Scientist: How does an antibody grip a surface crowded with negative charge? This site on a bacterial acyl carrier protein mixes aspartates and glutamates, which are costly to pull out of water, with oily methionine and leucine side chains.

The target sequence is: MEVENKIFEIVASVCETEVNNIKGESTIGDFPQWDSMGHLAILSKVEEAFDINFDPEEMMDLEDVNDIEKAVKAKL

The starting antibody Fv is: VH: DVHLQESGPGLVKPSQSLSLTCYVTGYSITGFRRLTWIRQFPGNKLEWMGYIYSKGKTFYNPSLKNRISITRDTSKNQFFLKLNSVTAEDTASYYCAAREYSGGELFIYWGQGTTLTVSS VL: QIVLTQSPAIMSASPGEKVTLTCSASSTVNKLFLYWYQQKPGSSPKLWIYSTSRLASGVPARFSGSGSGTSYSLTISSLEAEDGASYFCHQFDFIPATFGGGTKLEIK

Predicted starting complex, target first:
Amino acid sequence: MEVENKIFEIVASVCETEVNNIKGESTIGDFPQWDSMGHLAILSKVEEAFDINFDPEEMMDLEDVNDIEKAVKAKL
Amino acid sequence: DVHLQESGPGLVKPSQSLSLTCYVTGYSITGFRRLTWIRQFPGNKLEWMGYIYSKGKTFYNPSLKNRISITRDTSKNQFFLKLNSVTAEDTASYYCAAREYSGGELFIYWGQGTTLTVSS
Amino acid sequence: QIVLTQSPAIMSASPGEKVTLTCSASSTVNKLFLYWYQQKPGSSPKLWIYSTSRLASGVPARFSGSGSGTSYSLTISSLEAEDGASYFCHQFDFIPATFGGGTKLEIK
Repeated sequence: MEVENKIFEIVASVCETEVNNIKGESTIGDFPQWDSMGHLAILSKVEEAFDINFDPEEMMDLEDVNDIEKAVKAKL
Repeated sequence: DVHLQESGPGLVKPSQSLSLTCYVTGYSITGFRRLTWIRQFPGNKLEWMGYIYSKGKTFYNPSLKNRISITRDTSKNQFFLKLNSVTAEDTASYYCAAREYSGGELFIYWGQGTTLTVSS
Repeated sequence: QIVLTQSPAIMSASPGEKVTLTCSASSTVNKLFLYWYQQKPGSSPKLWIYSTSRLASGVPARFSGSGSGTSYSLTISSLEAEDGASYFCHQFDFIPATFGGGTKLEIK
């Protein structure tokens, strides 16, 4: 499964929206559910899905889906 | 070397708007993930005012909702604070700050602060 | 809003002493979002400890941070004269982000 598509599914799930509403530029604040708590929930699910770990400070600097995808690919 | 410097009017009358500029040198503001305004009241109490993320989303202190606006101009390497309808309670030193996590280290750069007095 | 309480507001200690500064939160805060700042008179705050226990660059090893939930602390294992400053805890787990009232540490 492509990394981007899995990230779209995770974001859509946490934000309670359809996958097709998520794109690479989708970012923290674009959905009511994507606040700071939602952001950490997304990244935790990404860590689980790809069996990787983010530094806590790195999590705070991953802003949009494109940032998250790049960080995932760097760790695989 | 990264340097932040606040600039503003120093004195503002009640009910008017305050506008501050943060001048940034030594690094592009697009490289900071978070650009923040903080103020420090007489008596040293610090208050987070809000921040703007690198791609333009803003988050504000609810106590300032409807009075505050944070914006940026990436071509000038500057970001701004506007606070409407000021009162004497807005008298404080105002700081801009920028967050950078790089190479496994966290840096938060602060300006030196600028004092704003609200007085008739 | 999360209220961070730092008591006492002023603390005095002598060089060589172990000093512990406390920060109490009105409700649970995620420790990843709990920072400490040092501020000396006439200067802006400096990041001192981040994510509860991580030392910022250039911070001496005599400093440490700990805590979770509602109780956090900054410890200086052996106080030095240069450590005299105000120390503020800060949380940004919940909006609004908030600061503690600070503890001014005075060197005897």

Colleague: Carboxylates generally need hydrogen bond donors or positive charges in return for the water they lose, while oily groups need close packing. All the structures and binding outcomes here come from computation, and none from measurement. H: and L: mark the antibody's heavy and light chains, target residues have no prefix, and numbering runs sequentially along each chain.

Scientist: Taking the starting Fv as the parent sequence, what does H:Y101H do in CDR-H3?

Colleague: The predicted effect is strongly negative. The tyrosine donates a hydrogen bond to D55 and lies against D55, E57 and E58. With histidine, the complex has no reliable modelled arrangement. The shorter side chain probably cannot both reach D55 and cover that acidic stretch.

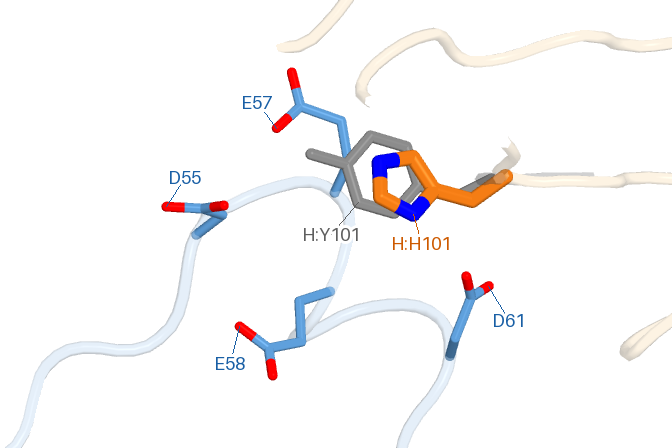
H:Y101H is shown near D55, E57, E58 and D61, with the old side chain gray, the new one orange and target residues blue. Throughout, dashed lines are the polar contacts of just the one model drawn; the discussion ignores those that don't recur across predictions.

Scientist: What about its neighbor, with H:E100L?

Colleague: Predicted binding is about the same. Neither glutamate nor leucine makes a lasting contact with the target, which may be why losing the charge matters so little. The parent sequence stays.

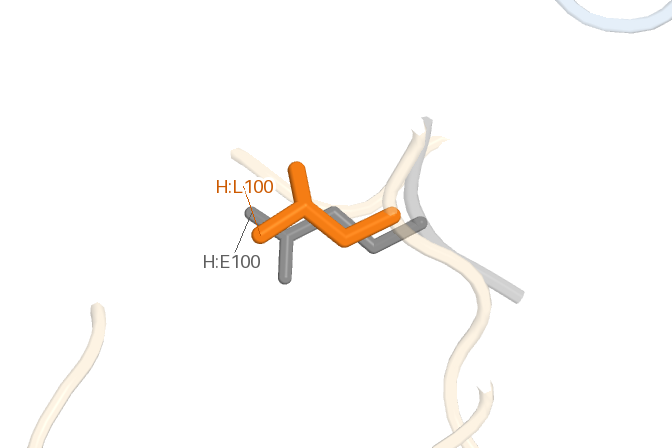
H:E100L is shown with no target residue near enough to draw.

Scientist: And H:Y101K, which brings in a positive charge?

Colleague: Predicted binding is weaker, so the tyrosine stays. Lysine might seem a natural partner for D55, E57 and E58, but the antibody can no longer be placed with confidence. Together with histidine, this suggests that the spot suits a broad ring with a donor at its tip, and that opposite charge alone is no replacement.

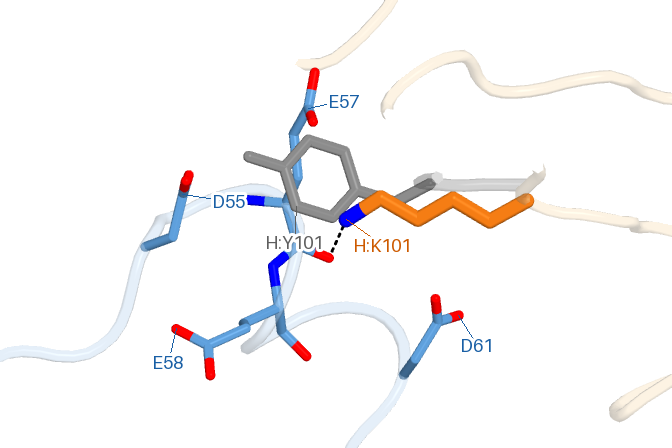
H:Y101K is shown beside D55, E57, E58 and D61.

Scientist: How does H:F59T fare in CDR-H2?

Colleague: The predicted effect is neutral, and the substitution is not kept. The phenylalanine only grazes I28 and G29, and threonine has no steady partner, so there seems to be little to lose.

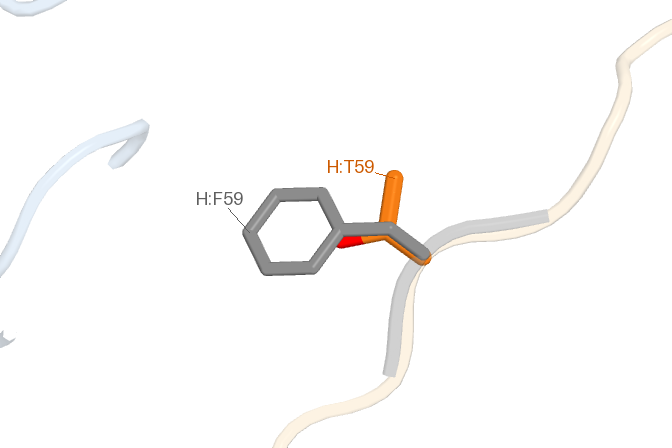
H:F59T is shown with the old binder laid onto the new pose and no target residue close enough to draw.

Scientist: In the same loop, what happens with H:S54I?

Colleague: Predicted binding hardly moves. Serine hydrogen bonds to E63 through both its backbone and its side chain, whereas isoleucine makes no persistent contact. Those bonds may be worth little more than the bonds to water they replace. The parent sequence is unchanged.

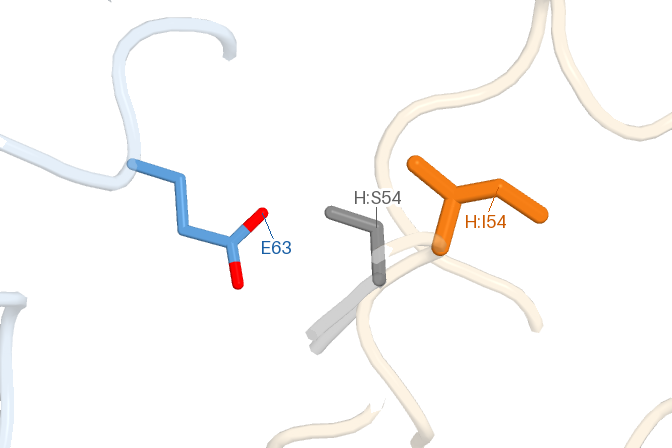
H:S54I is shown next to E63.

Scientist: What comes of L:F33W/L:A97G, in CDR-L1 and CDR-L3?

Colleague: The predicted effect is positive, and this design becomes the parent sequence. L:F33 rests against L40 and M60. Tryptophan keeps those contacts, extends to P56 and M59, and hydrogen bonds to the backbone of P56. Elsewhere, H:L106 now meets E57. Position L:97 stays clear of the target with either residue. A larger ring with an NH donor plausibly suits this oily patch and its nearby carbonyl, though the two substitutions share the result.

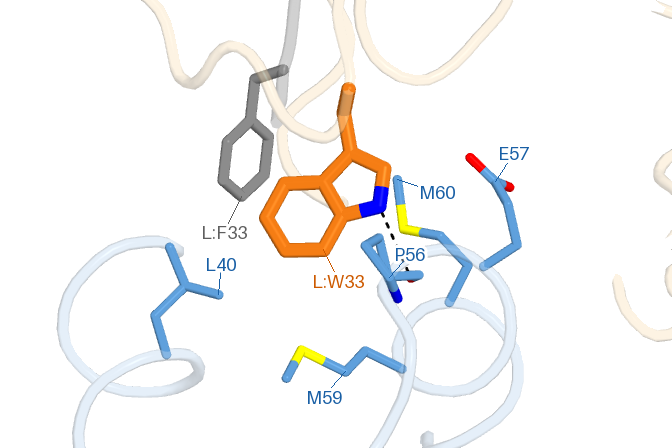
L:F33W is shown among L40, P56, E57, M59 and M60.

Scientist: Further along CDR-L1, what does L:Y35D give?

Colleague: Much weaker predicted binding, so it is dropped. The tyrosine both hydrogen bonds to E57 and presses against it, and the aspartate design has no dependable docked structure. The likely cause is that a donor and its covering ring give way to a negative charge facing another negative charge.

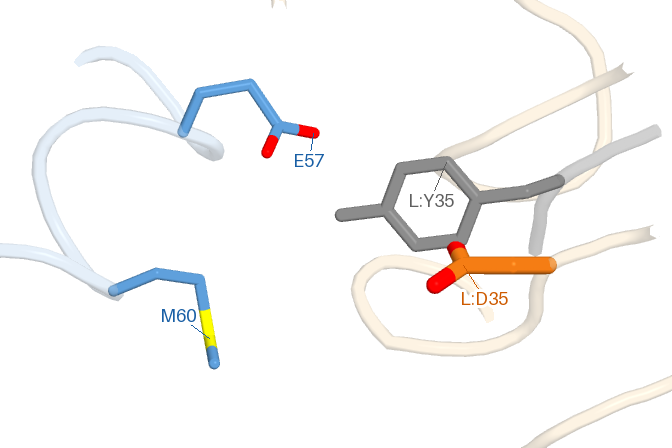
L:Y35D is shown with E57 and M60.

Scientist: And H:R99N, back in CDR-H3?

Colleague: The predicted effect is negative, and large. Arginine forms salt bridges with E57 and D61 and a hydrogen bond to the E57 backbone. With asparagine, how the proteins fit together becomes uncertain. A short, neutral amide presumably cannot span and compensate those carboxylates, so the arginine stays.

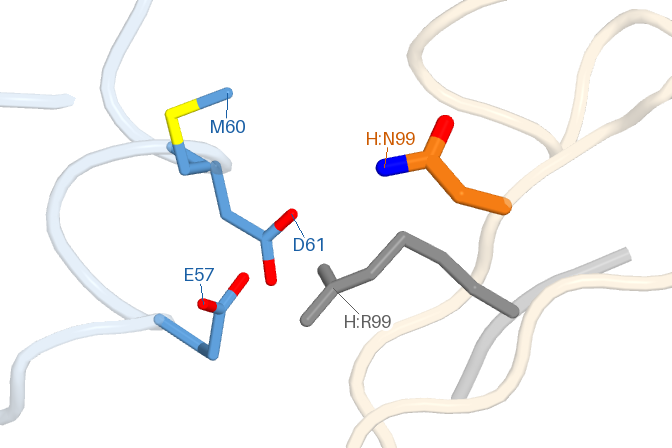
H:R99N is shown with E57, M60 and D61.

Scientist: What does the CDR-L1 substitution L:L32D do?

Colleague: Predicted binding is stronger, and it joins the parent sequence. Leucine sits against P56, and so does aspartate, so the contacts do not explain the gain. Unlike L:Y35, this residue touches a proline rather than a carboxylate, which may be why an acid is tolerated.

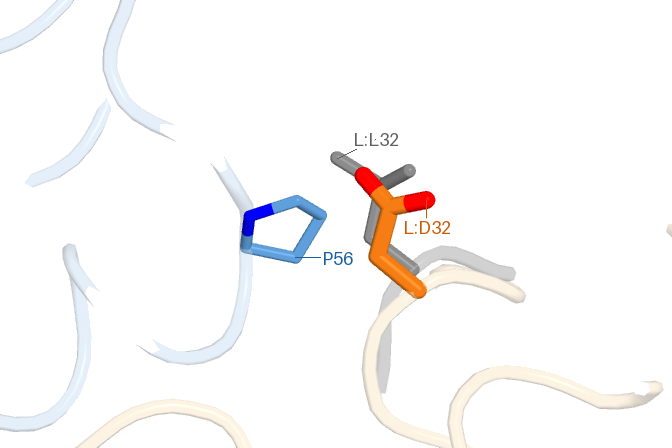
L:L32D is shown beside P56.

Scientist: How about H:Y53S in CDR-H2?

Colleague: It has a positive predicted effect and is carried forward. In the parent sequence, the tyrosine leans on E63 and hydrogen bonds to D67, while serine only brushes E63. H:R34 also loses a salt bridge to E63, and H:Y51 a hydrogen bond to it. Across the interface, L:S51 gains a hydrogen bond to E57, L:F94 settles against S36, and L:D93 bonds to S36 through its side chain instead of its backbone. Removing the ring may let the antibody shift toward its light chain contacts.

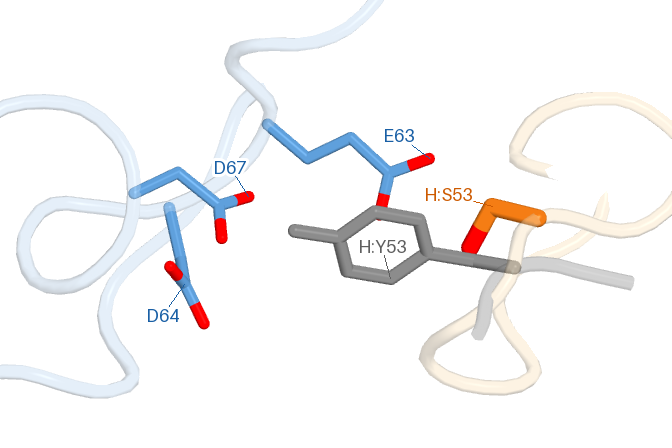
H:Y53S is shown near E63, D64 and D67.

Scientist: What is the outcome of H:R33D/H:R34L/H:Y101F/L:S51I?

Colleague: Predicted binding is far weaker, and none of these is kept. In CDR-H1, H:R33 lies against D61 and forms a salt bridge with D67, while H:R34 hydrogen bonds to the M60 backbone. H:Y101 bonds to D55, and L:S51 in CDR-L2 bonds to E57. The substitutions remove all those donors and put an acid near acids, and no trustworthy complex emerges. The loss makes chemical sense, but it cannot be assigned to any one of them.

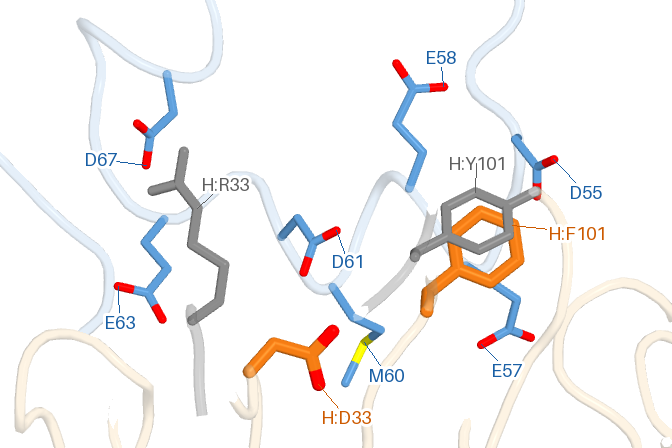
H:Y101F and H:R33D are shown with D55, E57, E58, M60, D61, E63 and D67.

Scientist: What about L:R54N in CDR-L2?

Colleague: There is essentially no predicted effect, and the parent sequence stands. Neither side chain holds on to the target. An arginine without a steady partner appears to add little, even against so acidic a protein.

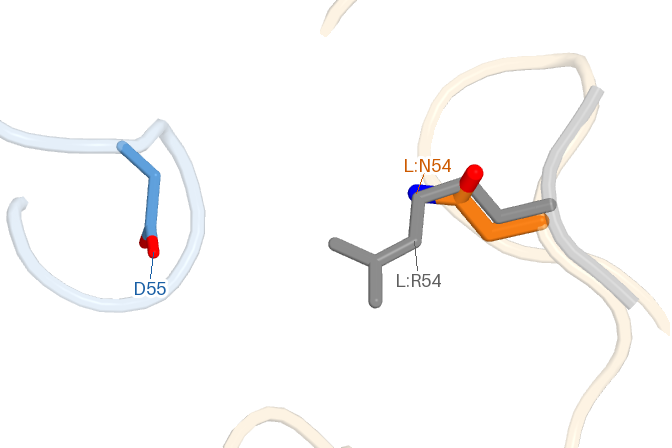
L:R54N is shown with D55.

Scientist: How does H:F107S/L:N30L/L:F92Q/L:P96I turn out?

Colleague: This design has stronger predicted binding and becomes the parent sequence. In CDR-L1, L:N30 scarcely reaches L40, whereas leucine packs against it, a natural pairing of oily side chains. In CDR-L3, glutamine at L:92 keeps the phenylalanine's contact with M60. Positions H:107 and L:96 have no stable target contact before or after. Meanwhile L:I95 gains contact with I28 and D35, H:R99 regains its bond to the E57 backbone, and L:W33 lets go of L40. Replacing the proline might reshape CDR-L3, but no single substitution can take the credit.

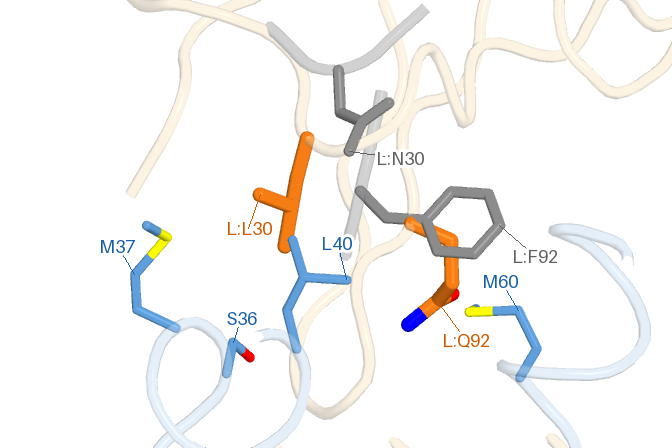
L:N30L and L:F92Q are shown with S36, M37, L40 and M60.

Scientist: And L:Y50F/L:F94P, in the framework and CDR-L3?

Colleague: Predicted binding stays about level, so neither is adopted. Phenylalanine at L:50 lies against E57 just as tyrosine does. L:F94 touches I28, S36, H39, L40, L43, M59 and M60, and proline keeps these except L40, L43 and M59. L:W33 returns to L40 and L:K31 meets P56, while H:F59 leaves I28. The neighbors may be making up for the lost ring.

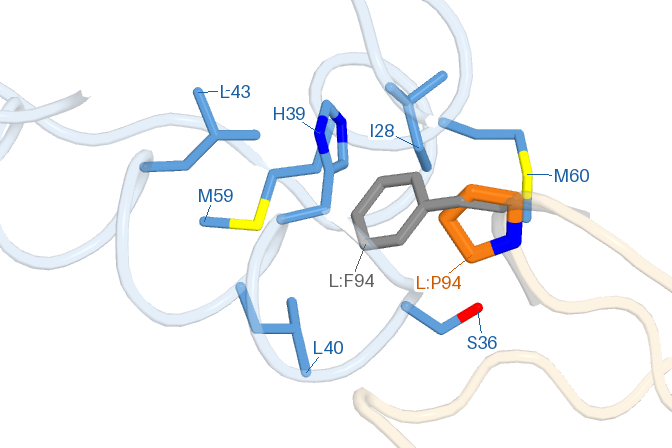
L:F94P is shown among I28, S36, H39, L40, L43, M59 and M60.

Scientist: What does H:R34Y/L:W33S do?

Colleague: The predicted effect is again neutral, leaving the parent sequence as it is. Tyrosine at H:34 preserves the hydrogen bond to the M60 backbone and adds packing against M60. Serine at L:33 gives up the tryptophan's contacts with P56, M59 and M60, but hydrogen bonds to E57. H:R33 reaches E63, L:K31 reaches P56 and the L:D93 backbone bonds to S36, while H:F59 and L:F94 lose I28. Gains and losses may cancel, so the tryptophan is not indispensable, at least alongside that tyrosine.

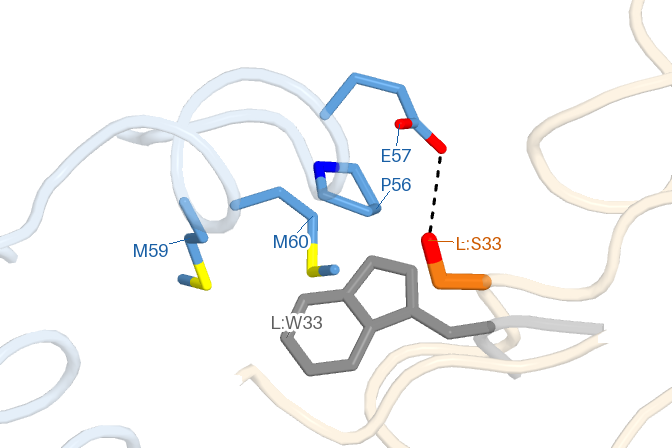
L:W33S is shown with P56, E57, M59 and M60.

Scientist: Which design is best overall?

Colleague: The one carrying H:Y53S/H:F107S/L:N30L/L:L32D/L:F33W/L:F92Q/L:P96I/L:A97G. Its predicted binding is much stronger than that of the starting Fv, and its interface is modelled with confidence.

Its sequence is: VH: DVHLQESGPGLVKPSQSLSLTCYVTGYSITGFRRLTWIRQFPGNKLEWMGYISSKGKTFYNPSLKNRISITRDTSKNQFFLKLNSVTAEDTASYYCAAREYSGGELSIYWGQGTTLTVSS VL: QIVLTQSPAIMSASPGEKVTLTCSASSTVLKDWLYWYQQKPGSSPKLWIYSTSRLASGVPARFSGSGSGTSYSLTISSLEAEDGASYFCHQQDFIIGTFGGGTKLEIK

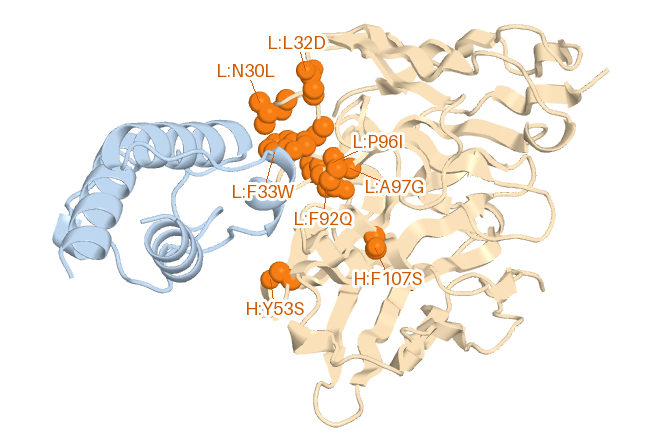
The whole final complex is shown with the target pale blue, the binder pale orange and the side chains that differ from the start as orange spheres.

Scientist: So what does this target want from a binder?

Colleague: Above all, the predictions favor well-placed partners for the acidic stretch from D55 to D61: a long, positive arginine at H:99 for E57 and D61, and tyrosines at H:101 and L:35 to cover carboxylates and donate hydrogen bonds. H:R33, H:K55 and H:K57 add salt bridges to D67, D64 and D30, though their separate worth is untested. The small serine is preferred to tyrosine at H:53, where it bonds to E63 in the final model.

Over the oily patch around I28, L40, M59 and M60, the best design places hydrophobic side chains at L:30, L:33, L:94 and L:95, with apparent freedom in which residue covers what. Positions H:54, H:59, H:100 and L:54 tolerate the changes tried. The predictions argue against putting an acid opposite E57, shortening and neutralizing H:R99, stripping several donors at once, or trading the ring of H:Y101 for a positive charge alone.